Mutations in a nanobody directed at FliT

The nanobody covered a largely helical surface of the flagellar protein FliT from Natronospirillum, where leucines lay among polar and charged side chains. All structures and binding effects described here were computed, not measured.

Target sequence: MALENQFDRIQALTAAMQEKIVSEPDRVPQIWEERQQILEDLLSESRLSALSTQDLNWLRDAVEQLQQEDQRFLDSLNASQKEIIAVLRKQQGDAKAINAYQKQQDS

Starting nanobody (VHH): QVQLVESGGGLVQAGGSLRLSCAASGRTLSGYAMGWFRQAPGKEREFVAVVGSKDGSTDYAHSVKGRFTISRDNAKNTVYLQMNSLKPEDTAVYYCAVRKIFDGLIYEDYWGQGTQVTVSS

Folding the sequences together gives this model.
Amino acid sequence: MALENQFDRIQALTAAMQEKIVSEPDRVPQIWEERQQILEDLLSESRLSALSTQDLNWLRDAVEQLQQEDQRFLDSLNASQKEIIAVLRKQQGDAKAINAYQKQQDS
Amino acid sequence: QVQLVESGGGLVQAGGSLRLSCAASGRTLSGYAMGWFRQAPGKEREFVAVVGSKDGSTDYAHSVKGRFTISRDNAKNTVYLQMNSLKPEDTAVYYCAVRKIFDGLIYEDYWGQGTQVTVSS
Repeated sequence: MALENQFDRIQALTAAMQEKIVSEPDRVPQIWEERQQILEDLLSESRLSALSTQDLNWLRDAVEQLQQEDQRFLDSLNASQKEIIAVLRKQQGDAKAINAYQKQQDS
Repeated sequence: QVQLVESGGGLVQAGGSLRLSCAASGRTLSGYAMGWFRQAPGKEREFVAVVGSKDGSTDYAHSVKGRFTISRDNAKNTVYLQMNSLKPEDTAVYYCAVRKIFDGLIYEDYWGQGTQVTVSS
């Protein structure tokens, strides 16, 4: 229950960011920071290790779905919008739990 | 192959104390979070306590905060649960668990067979 509510908030912030990058791109960093805070807390080792196996499996599926949605969003952006997102993805690289989420790998 | 062996369970009067141990063999678990879950008859298994793999950070179920203390000894591949001020509601089978979480929320879990703790009033 609480896990699903936190993830609903993550999805609402994601939708707001997707809208604001078109309409008010200056607001995107604030929305990003709020989403990042919730994700970092939710995906911390202690939180993940306390979950039942059922809840961990649910969370994995929800994060995978979010990743797919974010990738489709990124694929639809124009060059200037991509520059804004590139800055945000660079900031996100500081959060280990999110690195696979952004899926940018130095081989 | 990883084996987790719990010990230290038993029968104790309310207000008493027990110390559970869980020794791991087969591989070093320094990269794993280590913790305890419990299951009372007719109830779902519930989280009790966890100690993280990196900085030793801990977390506890609300029902046990202030009474239980988790710790780990990486040199002995062992996690401990000190249970003080025990209540009849703490009666359950206690399971040791270790979990490593990888990118993409892929996880690797190992579980012990459980040890019975019974708290009489």

Numbering is sequential along each chain, without an antibody scheme. The site centred on FliT L43 to V63, including a short loop at L51 and S52. Nanobody CDR1 and CDR2 met FliT E45, framework F47 rested against FliT A50, and CDR3 supplied the remaining close contacts. All mutations were in the nanobody, each set made on the incumbent, the best design up to that point.

1. The R99K/D103E/Y107W design was set against the starting nanobody, and its predicted binding was far inferior. In CDR3, R99 had hydrogen-bonded to the backbone of FliT L48 and L51, Y107 had hydrogen-bonded to FliT N57, and D103 had been peripheral. No reliable complex emerged, possibly because lysine offers fewer hydrogen-bond donors and tryptophan needs more room.

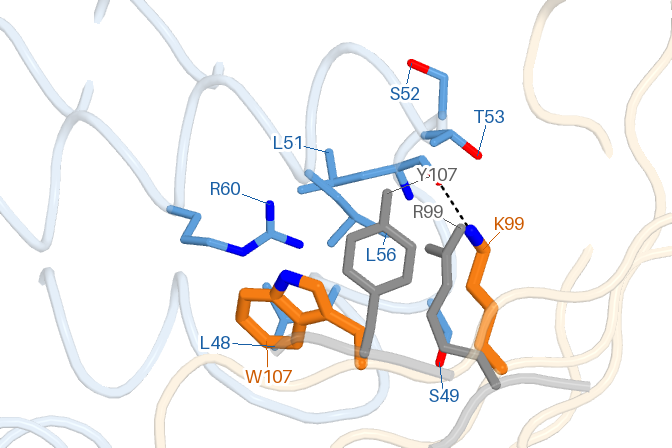
R99K and Y107W near FliT L48, L51, T53 and L56, with old side chains gray, new ones orange and target residues blue. Only one of the repeated predictions is pictured each time, with dashes for its possible hydrogen bonds; the description keeps to bonds found in a majority of the models.

2. S53R/L105I/D109R brought a large predicted loss in complex formation. CDR2 S53 had hydrogen-bonded to FliT E45, CDR3 L105 had lain against FliT L43, L48, L59, R60 and V63, and CDR3 D109 had grazed FliT T53. The variant could not be placed with confidence, so an arginine near E45, despite its complementary charge, did not rescue this combination.

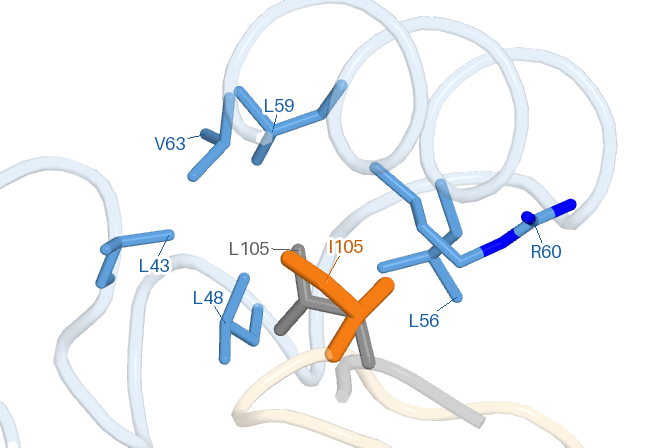
L105I beside FliT L43, L48, L59, R60 and V63.

3. Once G52S/S53T/D109S was introduced, the modelled interaction weakened sharply. Its binding geometry was unresolved. G52 and S53 had both faced FliT E45, and although threonine keeps a hydroxyl, added bulk at these neighbouring positions may have crowded CDR2.

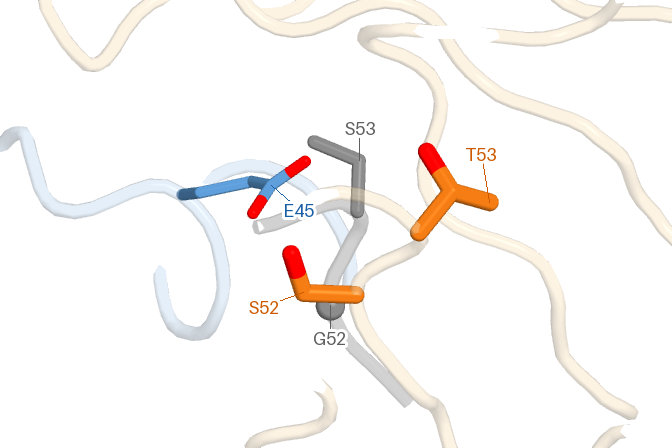
S53T and G52S by FliT E45, overlaid on the earlier design's pose.

4. Next came R99F/K100T/I106V, predicted to be a much looser binder than the incumbent. No dependable pose was found. In CDR3, K100 had lacked a stable contact and I106 had only brushed FliT R60. The likelier liability was F99, whose ring cannot donate hydrogen bonds to the target backbone.

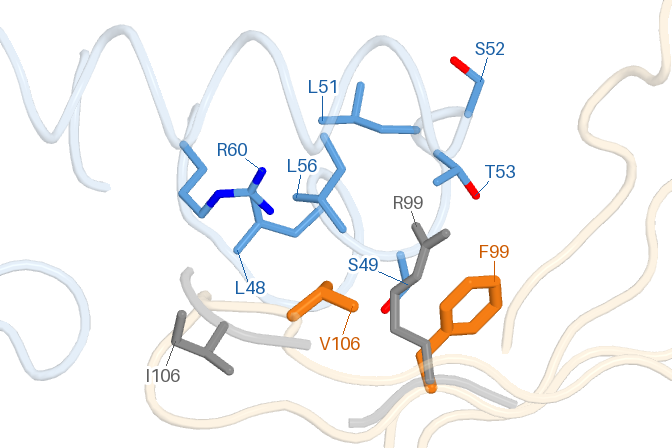
R99F and I106V near FliT L48, L51 and R60, overlaid on the earlier design's pose.

5. A33M/G52P/I101S, placed in the incumbent, shifted predicted binding strongly for the worse. CDR1 A33 had sat against FliT E45 and CDR3 I101 against FliT L48. With no trustworthy complex to inspect, crowding by methionine, backbone strain from proline and loss of nonpolar surface at 101 all remained plausible.

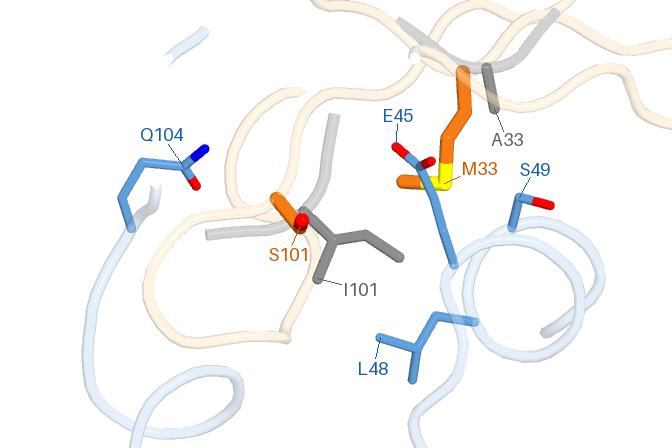
I101S and A33M with FliT E45, L48 and S49.

6. V50F/S53A/D103E worsened predicted binding. In CDR2, F50 pressed against FliT S46 and S49, which valine had only skimmed. A53 kept the backbone hydrogen bond to FliT E45 but lost the side-chain bond, and nanobody A33 lost its contact with E45. E103 stayed marginal, near FliT Q102. The looser hold on E45 may have outweighed the added aromatic contact.

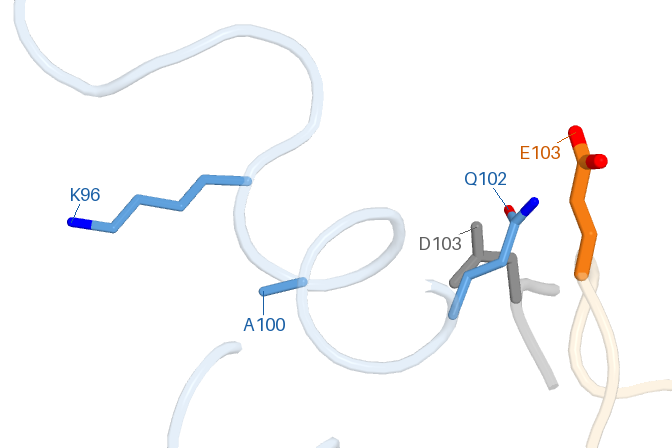
D103E near FliT K96, A100 and Q102.

7. Compared with the incumbent, D59E/R99Q/G104A was far inferior in computed binding. CDR2 D59 and CDR3 G104 had made only glancing contact with FliT S46 and R60, respectively. The pose became uncertain, perhaps because the shorter, neutral glutamine could not reproduce the bonds from R99 to the target backbone.

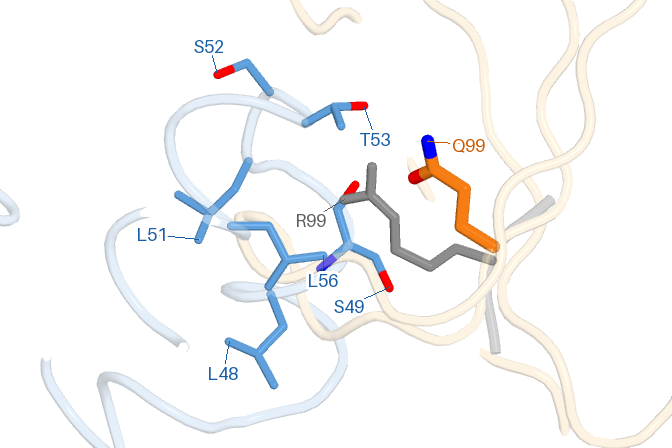
R99Q near FliT L48, S49 and L51, overlaid on the earlier design's pose.

8. I101F/D103P/L105A produced a predicted gain in complex formation and became the incumbent. Whereas I101 had met only FliT L48, the broader F101 ring lay across E45, L48, S49 and L56. P103 settled against FliT A100, and A105 retained only FliT L59 and R60. Nanobody F37, V50 and I106 gained contacts with FliT L51, S49 and R60, respectively, while R99 lost its L48 bond and L56 contact. The ring may have taken over from L105 in covering the leucine surface, with proline stiffening the loop, but no mutation was isolated.

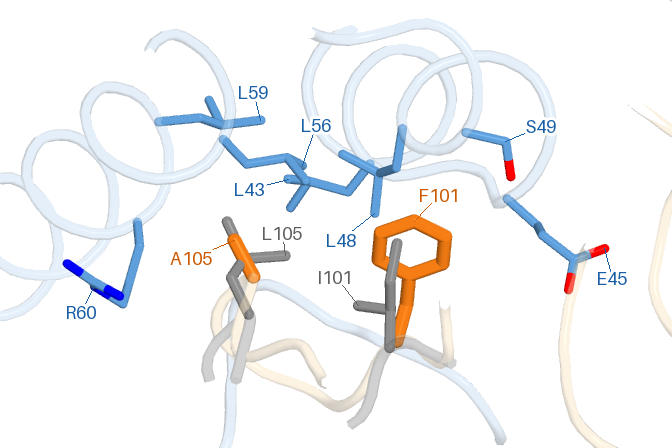
L105A and I101F among FliT L43, E45, L48, S49, L56, L59 and R60.

9. With A33G/F101I/A105I, the predicted interaction weakened greatly. G33 scarcely reached FliT E45, I101 retained only FliT L48, and nanobody I106 lost FliT R60. I105 added contacts with FliT L56, V63 and Y101, and R99 recovered its L48 bond and L56 contact. These additions evidently did not compensate, suggesting that bulk served better at 101 than at 105.

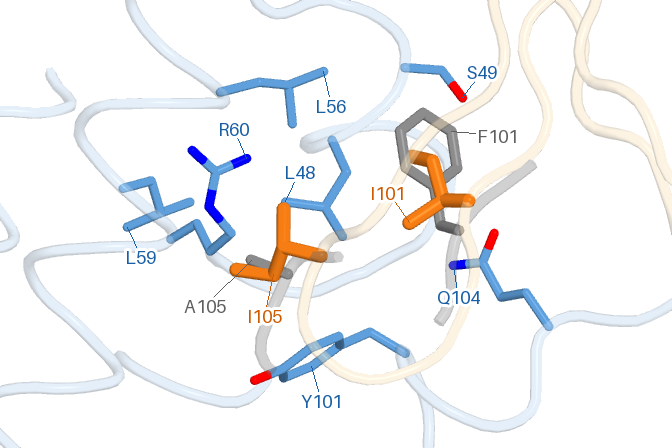
A105I and F101I with FliT L48, L56, L59, R60 and Y101.

10. G52Q/S53K/G104D gave a nanobody expected to bind much more loosely than the incumbent. It had no well-defined pose. Long side chains replaced the small pair facing FliT E45, and a carboxylate replaced a glycine lying near FliT R60, V63 and A100. Either site may have lacked room.

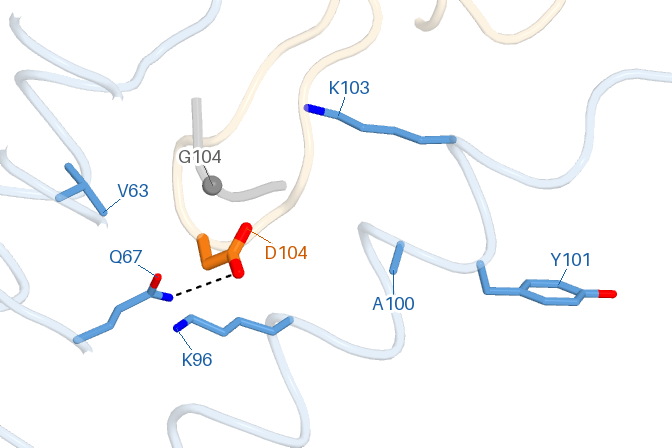
G104D near FliT V63, K96, A100 and K103.

11. Placing A33F/F101D/P103Y in the incumbent shifted computed binding very unfavorably. The model did not settle on a complex. Aspartate put a negative charge where F101 had covered FliT L48 and L56, beside the acidic E45, a probable mismatch. Large rings also replaced the compact residues against FliT E45 and A100.

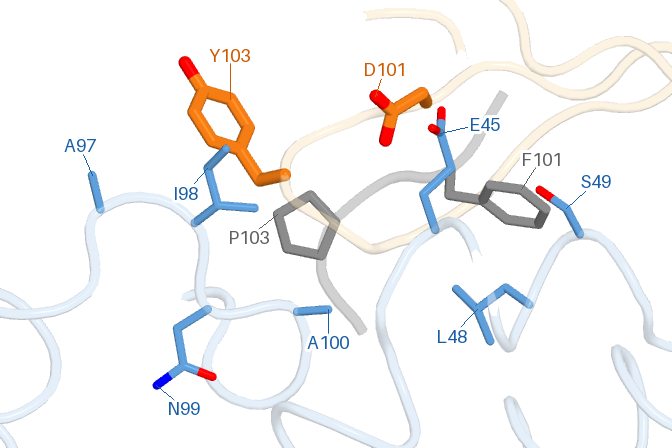
P103Y and F101D near FliT E45, L48 and A100, overlaid on the earlier design's pose.

12. S53A/R99Y/F101V worsened predicted binding severely. The mutations removed the hydroxyl that bonded to FliT E45, the arginine that now bonded to the backbone of FliT S49 and L51, and the ring over FliT L48. No credible pose remained to separate their effects.

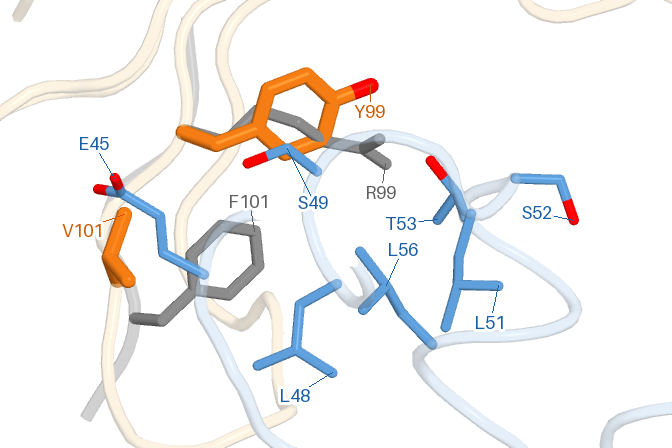
F101V and R99Y by FliT E45, L48, S49 and L51, overlaid on the earlier design's pose.

13. The I106N/Y107F/D109E design proved superior to the incumbent in predicted binding and replaced it. N106 preserved the contact with FliT R60. F107 stayed against FliT L56 and N57 but gave up the N57 hydrogen bond and the T53 contact. The longer E109 kept the hydrogen bond that D109 had by then formed to FliT T53 and also lay against that residue, while R99 regained FliT L56. The tyrosine hydroxyl thus appeared dispensable, although the gain belonged to the set as a whole.

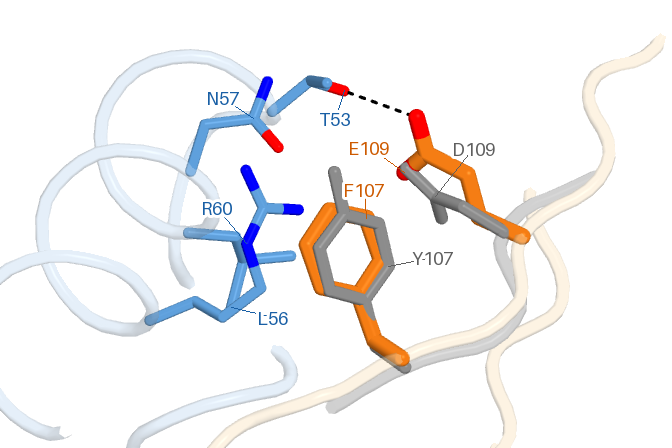
Y107F and D109E with FliT T53, L56, N57 and R60.

14. The predicted consequence of F101I/F107L/E109N was a large loss. Both rings adjoining FliT L56 became smaller aliphatic groups, and the partner of FliT T53 was shortened and neutralized. The complex could not be modelled reliably, which suggested that hydrophobicity alone might not replace aromatic shape.

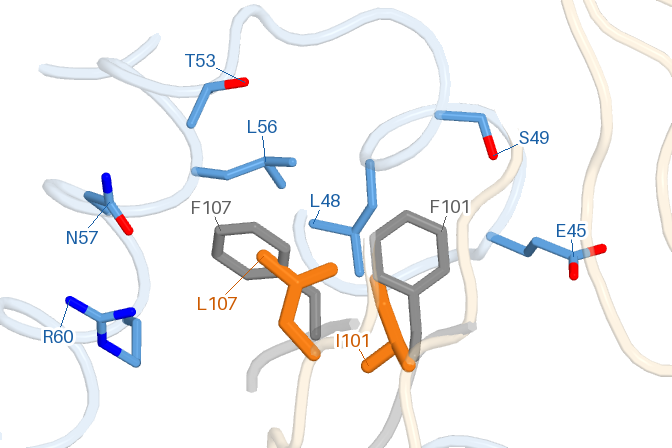
F101I and F107L near FliT L48, L56 and N57, overlaid on the earlier design's pose.

15. After G52R/F101K/F107R was introduced, the computed interaction became far weaker. No convincing arrangement was obtained. Charged side chains probably made poor substitutes for the rings covering FliT L48 and L56, even with the acidic E45 close to nanobody positions 52 and 101.

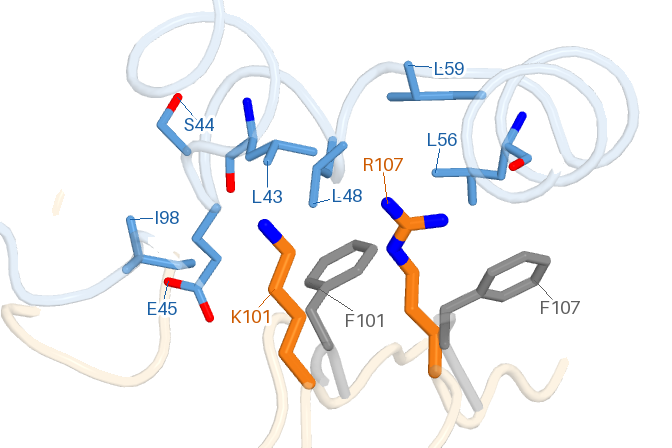
F101K and F107R near FliT E45, L48 and L56, overlaid on the earlier design's pose.

16. G52P/R99K/F107I yielded a much looser predicted binder than the incumbent. Its placement on FliT was doubtful. Proline may have distorted CDR2 beside FliT E45, while the other mutations altered the arginine and a ring that had both rested on FliT L56.

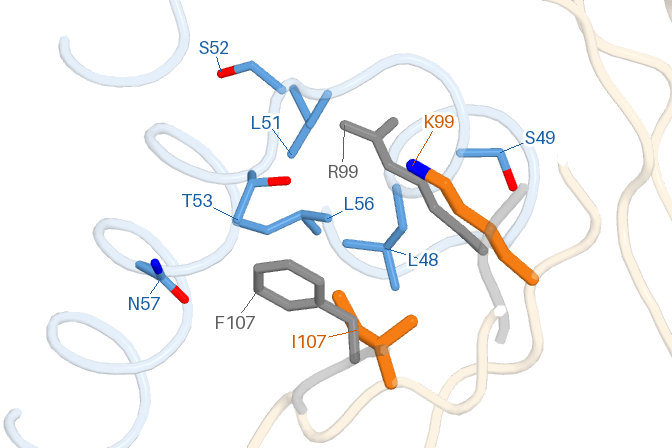
R99K and F107I with FliT S49, L51, L56 and N57.

17. G52Y/R99K/P103I moved predicted binding steeply downward. Y52 gained contact with FliT E45 and S46, but nanobody V50 lost FliT S49 and I103 did not hold FliT A100. K99 kept the L51 backbone bond and L56 contact yet missed the bond to S49, consistent with a single amine being unable to span the same acceptors as arginine's guanidinium.

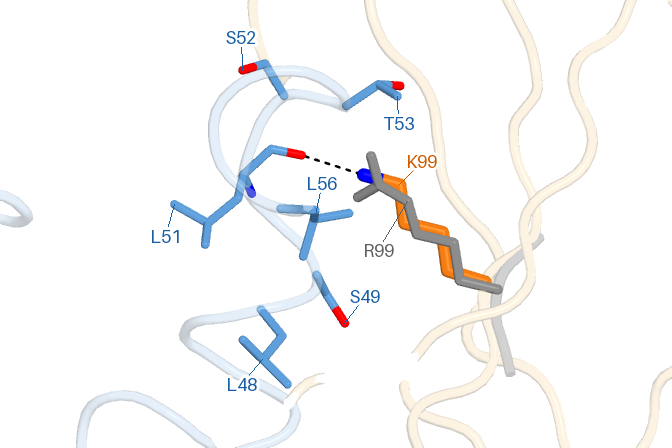
R99K beside FliT L48, S49, L51 and L56.

18. R99L/G104Q/F107V greatly worsened expected binding. The resulting pose was unreliable. Leucine could not hydrogen-bond to FliT S49 or L51, valine offered less surface to FliT L56 and N57, and glutamine may have crowded the turn near FliT V63 and A100.

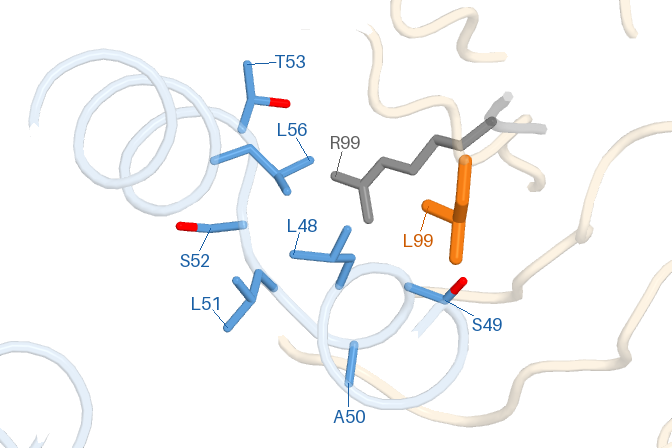
R99L near FliT S49, L51 and L56, overlaid on the earlier design's pose.

The best design overall was design 13, carrying I101F/D103P/L105A/I106N/Y107F/D109E, all in CDR3. Its interface was modelled with confidence, and its predicted binding far exceeded that of the starting nanobody.

Final nanobody: QVQLVESGGGLVQAGGSLRLSCAASGRTLSGYAMGWFRQAPGKEREFVAVVGSKDGSTDYAHSVKGRFTISRDNAKNTVYLQMNSLKPEDTAVYYCAVRKFFPGANFEEYWGQGTQVTVSS

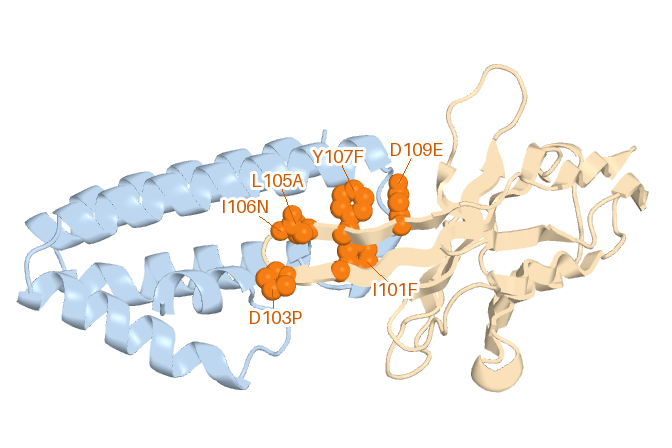
The final complex, with FliT pale blue, the nanobody pale orange and side chains that differ from the start as orange spheres.

Because mutations always came in sets, the preferences at single positions were inferences. The predictions favored aromatic rings at nanobody positions 101 and 107, covering FliT L48 and L56, and arginine at 99, bonding to the backbone of FliT S49 and L51. Around FliT E45 they favored the small A33 and G52 and the hydroxyl of S53. The rest of the preferred CDR3 placed P103 against FliT A100, kept G104, set a small A105 by FliT L59 and R60 and a polar N106 by R60, and bonded E109 to FliT T53. The predictions disfavored designs that replaced R99, even with lysine, enlarged positions 33, 52, 53 or 104, or exchanged either phenylalanine for an aliphatic or charged side chain.